# Minibinder mutations against a SWIM-type domain-containing protein

The target is a SWIM-type domain-containing protein: MSTQPSAPDSLPKYLAEGVPKQDDPTLHELQAWIDDLLAYRQDVDADDIDVDEDESIEAVEDSSDGTVVIKKVSCGKDSCKCQSGELHGPYKYTVRRRGDSLEWEYHGPVSDG

The starting minibinder, our first template, is: SMSRQSREEMRQAMVRPLRESDSELARRVREILAEGEALIARDPKAFQDQLNDMAEELEGSGEKRLHPLISPLYRFSGAPPVEQVELIREVLAQ

All structures and binding effects described here are computed, not measured.

Design 1. S71P replaces a serine in the binder's helix 4 that rests against target Tyr91 and hydrogen-bonds to target Tyr93. Predicted affinity increases greatly, and this design becomes the template. The proline gives up the hydrogen bond but touches both Tyr91 and Tyr106 of the target, while binder Glu9 and Ala13 lose contact with Tyr106. A compact, nonpolar ring probably suits this aromatic patch better than a small hydroxyl does.

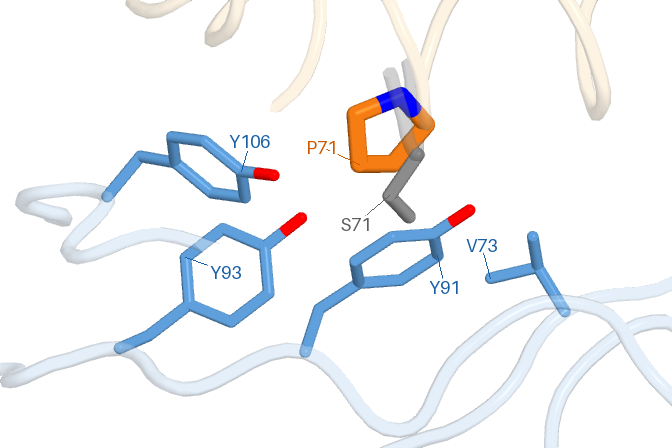
S71P beside target Val73, Tyr91, Tyr93 and Tyr106, with the old side chain in gray, the new one in orange and target residues in blue. These views use one predicted model apiece and draw its polar contacts as dashes; the text follows the consensus of the predictions, so the two can differ.

Design 2. E9M and Q48A change two helices. Binder Glu9, in helix 1, forms a salt bridge with target Lys71 and lies against target Trp104, close to the like charge of target Glu55. Binder Gln48, in helix 3, hydrogen-bonds to the backbone of target Gly76. The pair is computed to be unfavorable and is dropped. Met9 reaches target Tyr93 and Trp104, while Ala48 has no steady partner. The nonpolar contact may not repay the lost polar bonds, though either mutation could be responsible.

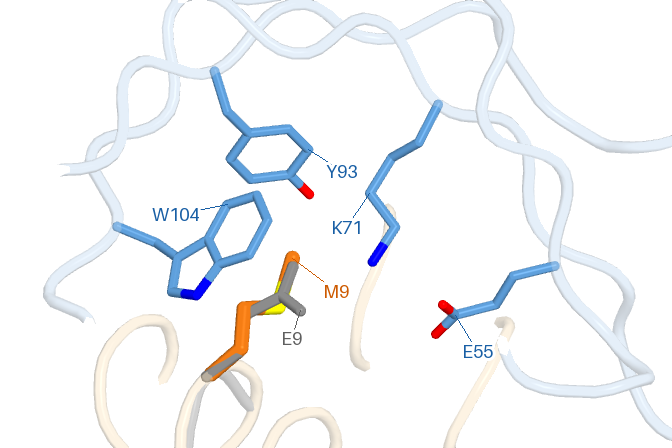
E9M with target Glu55, Lys71, Tyr93 and Trp104.

Design 3. E9K reverses the binder charge facing target Lys71, and E59L replaces a helix 3 glutamate that grazes target Tyr91. Predicted affinity decreases sharply, so the template stands. The complex cannot be modelled reliably, leaving no new contacts to inspect. Repulsion between Lys9 and target Lys71 is plausible, but the leucine's effect cannot be separated out.

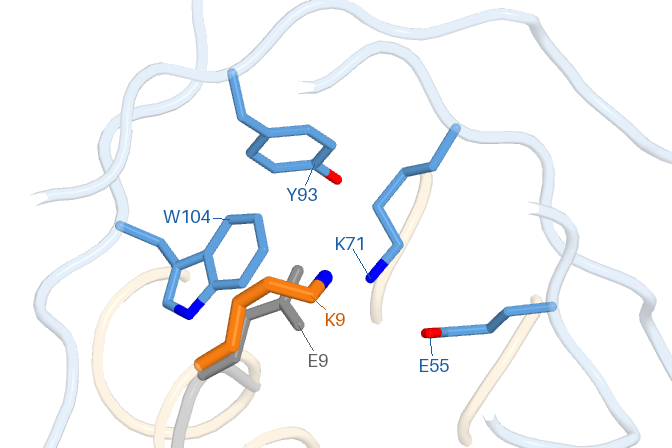
E9K near target Glu55, Lys71, Tyr93 and Trp104.

Design 4. E9V removes the same salt-bridging glutamate, while P68M replaces a helix 4 proline lying against target Tyr106. Together they are computed to be strongly unfavorable, and neither is kept. Val9 contacts target Tyr93 and Trp104, and Met68 still meets Tyr106. However, binder Gln5 loses target Ile49 and Leu102, and binder Gln12 loses its hydrogen bond to the Leu102 backbone. This suggests that helix 1 sits less snugly, in addition to missing its salt bridge.

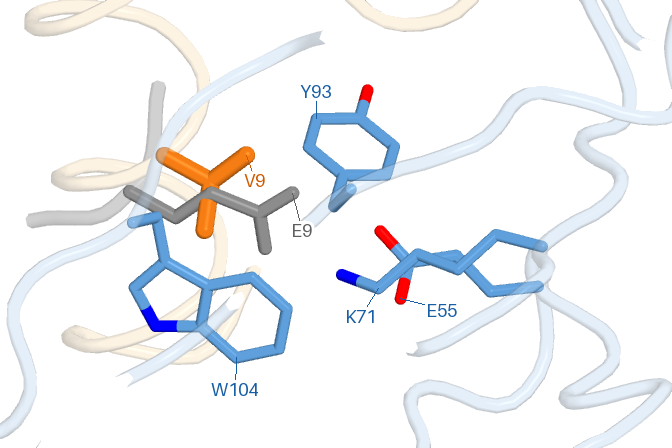
E9V alongside target Glu55, Lys71, Tyr93 and Trp104.

Design 5. D53H changes a helix 3 aspartate that only brushes target Lys77. Predicted affinity is essentially unchanged, and the template keeps its aspartate. His53 makes no lasting contact; elsewhere, binder Asn52 picks up target Cys75, and binder Arg75 fits less closely against target Asp54. With such a marginal contact at position 53, there is probably little to lose.

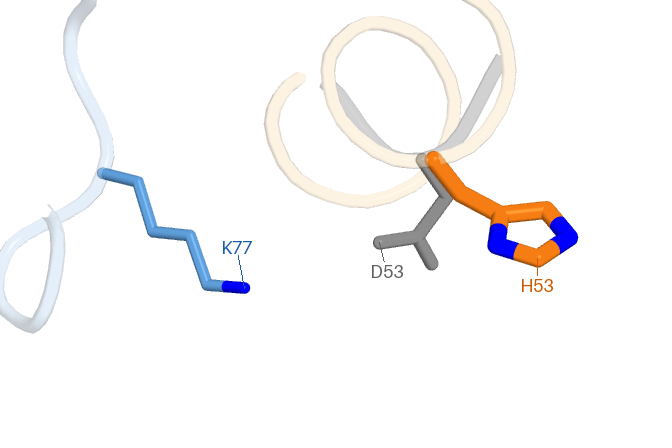
D53H and target Lys77.

Design 6. I70V and P71H alter neighbors in helix 4. Binder Ile70 lightly touches target Tyr91, and Pro71 sits against target Tyr91 and Tyr106. The result is a large decrease in predicted affinity, and both mutations are discarded. No dependable bound structure emerges. Histidine may be too large and polar for the proline's place by the tyrosines, although shortening residue 70 could contribute.

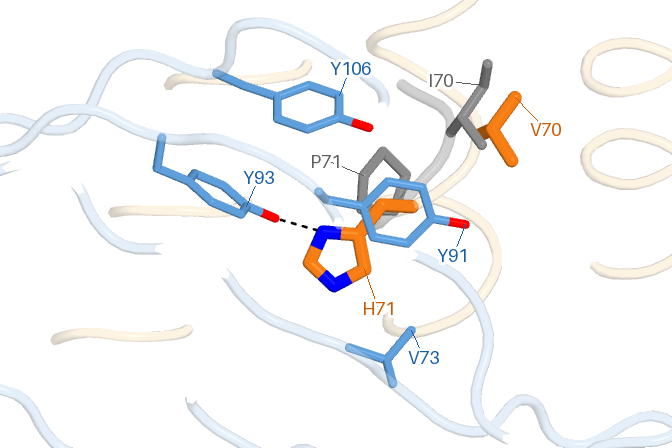
P71H and I70V with target Val73, Tyr91, Tyr93 and Tyr106.

Design 7. Q5H accompanies P71D, which puts an acid in place of the proline facing the two target tyrosines. Binder Gln5, in helix 1, hydrogen-bonds to the target backbone at Asp48 and Asp50 and touches target Ile49, Asp50 and Leu102. This combination is computed to be highly unfavorable, leaving the template as it is. The binder's placement is uncertain. Burying a carboxylate against aromatic rings is likely costly, and histidine may not reproduce the glutamine's hydrogen bonds.

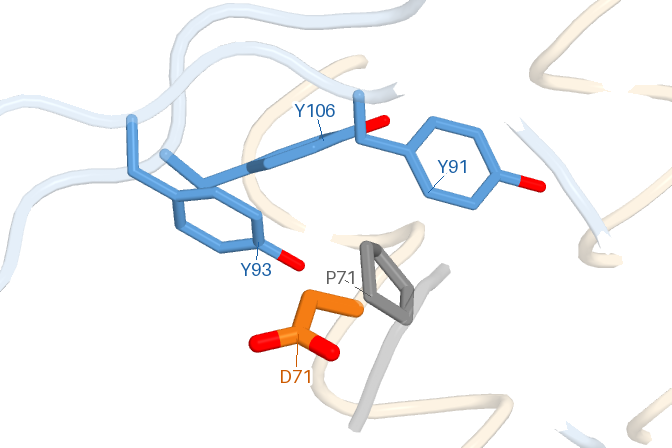
P71D beside target Tyr91, Tyr93 and Tyr106.

Design 8. E9D shortens the binder acid that pairs with target Lys71, and I70F enlarges the residue at the edge of target Tyr91. Predicted affinity decreases steeply, and the pair is set aside. There is no trustworthy model of the new contacts. Aspartate keeps the charge but may lack the reach for the salt bridge, or phenylalanine may crowd the interface.

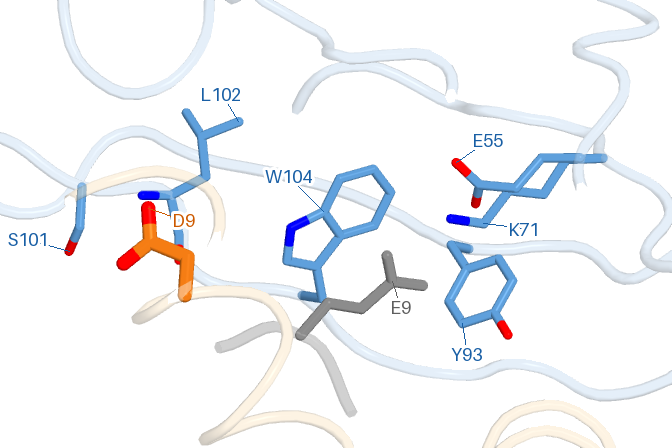
E9D laid onto the template's pose, with target Glu55, Lys71, Tyr93, Ser101, Leu102 and Trp104.

Design 9. E9F swaps the partner of target Lys71 for an aromatic residue, while Y74N removes a helix 4 ring that lies against target Cys75 and His88. The two are computed to be very unfavorable, so neither carries forward. How this variant would sit on the target is unresolved. Losing the salt bridge, the tyrosine's broad contact surface or both could account for the result.

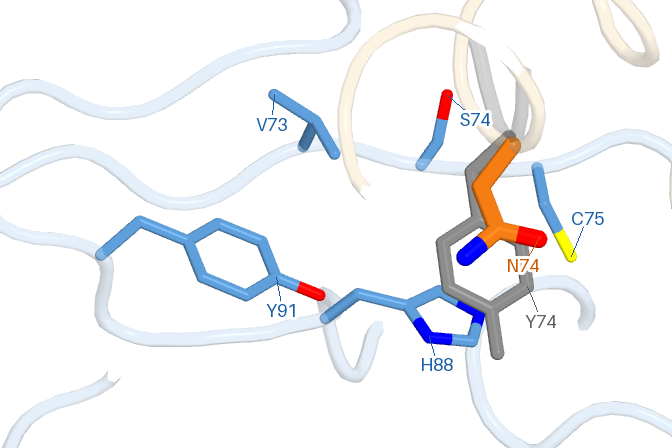
Y74N with target Val73, Ser74, Cys75, His88 and Tyr91.

Design 10. S6K replaces a helix 1 serine that hydrogen-bonds to target Asp52, and E56Q neutralizes a helix 3 glutamate that skims target Lys77. Predicted affinity decreases, and the template is retained. Lys6 forms a salt bridge with target Glu55 but also approaches the positive target Lys71. Binder Ser3 gains a hydrogen bond to target Asp50 while losing its two to target Asp52. The new charge pair seems a poor trade for the serine network around that aspartate.

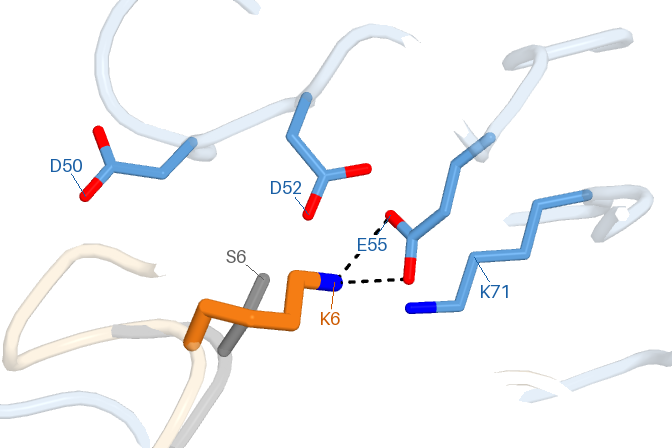
S6K near target Asp50, Asp52, Glu55 and Lys71.

Design 11. A13M lengthens a helix 1 alanine with no steady target contact, and E59D shortens the glutamate that grazes target Tyr91. The combination is computed to be favorable, and both mutations enter the template. Met13 spreads across target Tyr93, Trp104, Glu105 and Tyr106, whereas Asp59 has no stable partner. A flexible, nonpolar side chain covering this largely aromatic surface is the likelier explanation, though the two mutations are not tested separately.

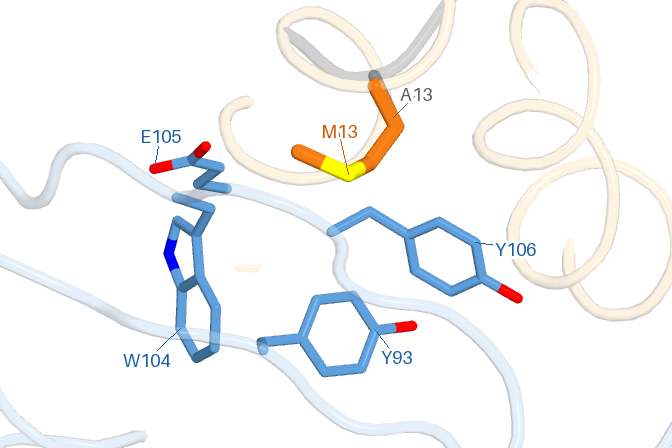
A13M with target Tyr93, Trp104, Glu105 and Tyr106.

Design 12. M2R changes a methionine in the binder's N-terminal loop that brushes target Asp52. H67L changes a helix 4 histidine in faint contact with target Tyr106. A decrease in predicted affinity follows, and neither is adopted. Arg2 forms a salt bridge with target Asp54, Leu67 remains peripheral, and binder Arg75 loses close packing with target Glu55. The contacts do not clearly explain the outcome, but an added salt bridge is evidently no guarantee of a gain.

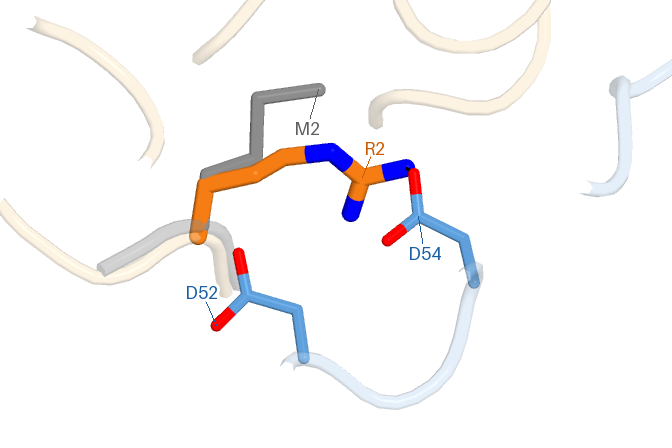
M2R beside target Asp52 and Asp54.

Design 13. Q48A and N52A trim two amides in helix 3: Gln48 hydrogen-bonds to the backbone of target Gly76, and Asn52 leans on target Lys77. Predicted affinity increases, making this the new template. Ala48 hardly reaches Gly76, but Ala52 fits against target Cys75 and Lys77. Binder Lys45 also gains a salt bridge with target Asp78, and binder Tyr74 now touches target Val73. Smaller side chains may let this target loop settle closer. Q48A also appears in the unfavorable design 2, so its own contribution is unclear.

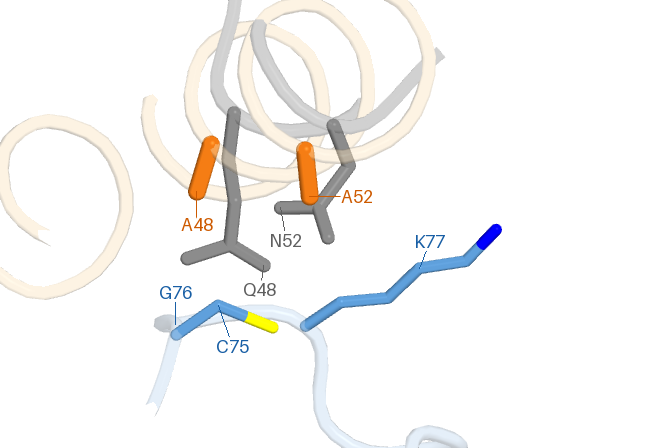
N52A and Q48A with target Cys75, Gly76 and Lys77.

Design 14. E56D shortens a helix 3 glutamate that, in this template, just reaches target His88. The mutation is computed to be roughly neutral and is not kept. Asp56 makes the same glancing contact, and binder Lys45 adds some packing against target Asp78. Keeping the charge at the rim of the interface probably changes little.

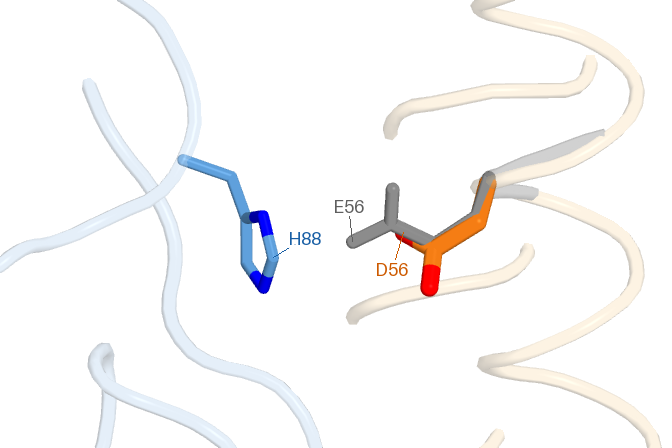
E56D and target His88.

Design 15. A52M enlarges the binder alanine that sits against target Cys75 and Lys77. Predicted affinity decreases, so alanine stays. Met52 keeps both contacts and adds target Cys80, but binder Ile70 loses target Tyr91. The extra bulk may prop the surfaces apart, which would fit with alanine also being favored over asparagine as part of design 13.

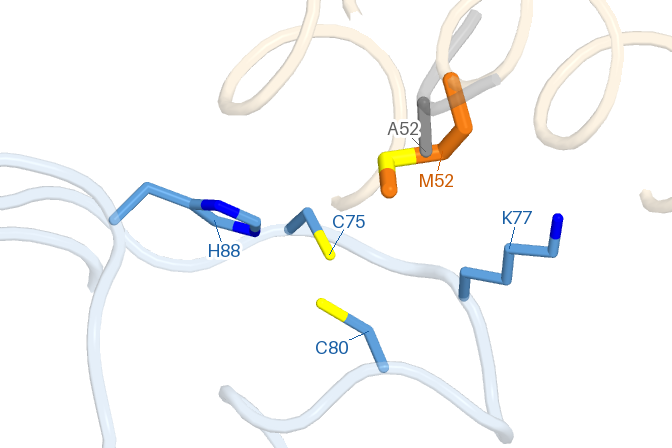
A52M near target Cys75, Lys77, Cys80 and His88.

Design 16. H67M and Y74S both fall in helix 4, where His67 grazes target Tyr106 and Tyr74 covers target Val73, Cys75 and His88. The pair is computed to be strongly unfavorable and is rejected. No reliable binding arrangement is found. As in design 9, a small polar residue probably cannot stand in for the tyrosine ring, although both designs carry a second mutation.

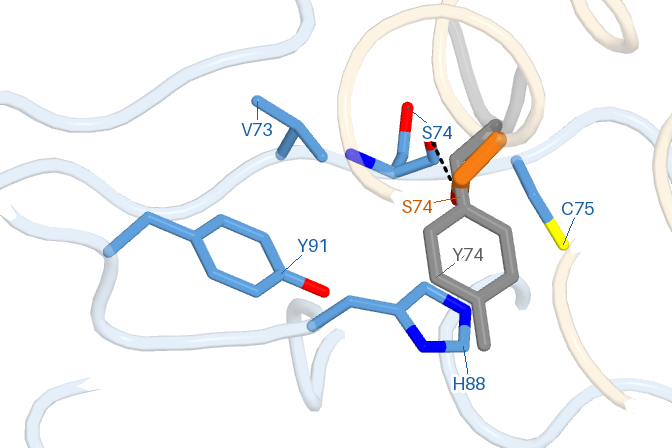
Y74S with target Val73, Ser74, Cys75, His88 and Tyr91.

Design 17. S77L replaces a helix 4 serine that hydrogen-bonds to the backbone of target Gly76. With this single mutation, predicted affinity decreases greatly, and the serine is kept. The variant cannot be placed on the target with any certainty. Leucine has no hydroxyl to make that bond, and it is probably too bulky for a site so near the target backbone.

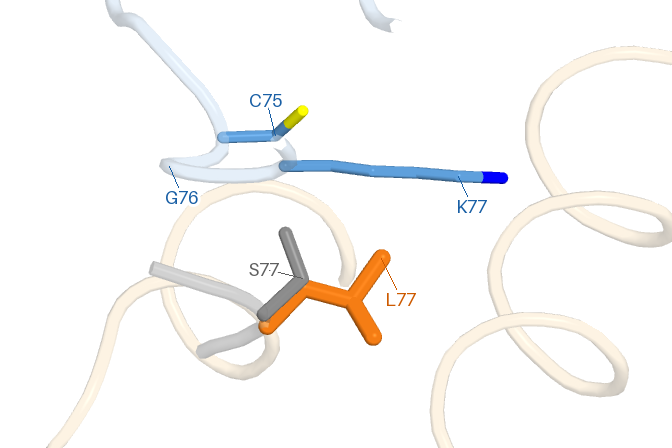
S77L beside target Cys75, Gly76 and Lys77.

The best design overall is design 13, which carries A13M, Q48A, N52A, E59D and S71P. Its predicted affinity is far higher than that of the starting minibinder, and its interface is modelled with confidence.

Its sequence is: SMSRQSREEMRQMMVRPLRESDSELARRVREILAEGEALIARDPKAFADQLADMAEELDGSGEKRLHPLIPPLYRFSGAPPVEQVELIREVLAQ

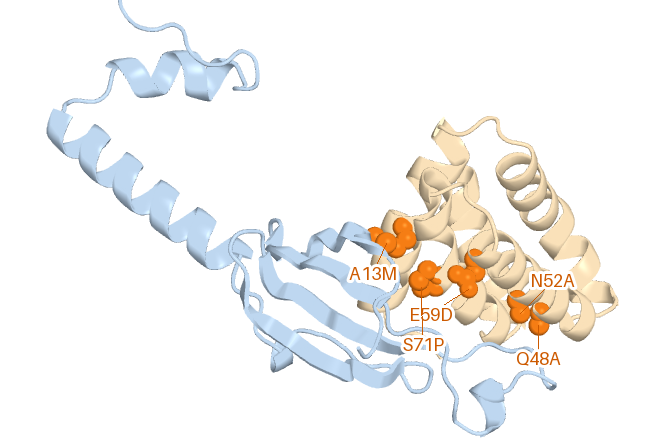
The whole final complex, with the target in pale blue, the binder in pale orange and side chains that differ from the start as orange spheres.

Against this target, the predictions favor nonpolar side chains on the aromatic face of its strands. Binder Pro71 meets target Tyr91 and Tyr106, flanked by binder Pro68 and Ile70, while the longer Met13 covers target Tyr93, Trp104 and Tyr106. Along the target loop from Cys75 to Asp78, they favor a close fit, with alanines at binder positions 48 and 52, a tyrosine ring at 74 and a small hydrogen-bonding serine at 77.

Polar contacts surround this core in the best model. Binder Ser3 and Ser6 bond to target Asp52, binder Gln5 and Gln12 hold the target backbone, and binder Arg75 pairs with target Asp52, Asp54 and Glu55. Binder Glu9, Lys45 and Asp53 form salt bridges with target Lys71, Asp78 and Lys77, respectively. Glutamate looks worth keeping at position 9, since every design that replaces it has lower predicted affinity, though each includes another mutation.

The predictions argue against bulk at binder positions 52 and 77. Less directly, because the evidence comes from paired mutations, they also disfavor histidine or aspartate at 71, small polar residues at 74, and new positive charges at 2 or 6, even when these find an acidic partner. Binder positions 53 and 56 tolerate the substitutions tried, with no clear predicted gain.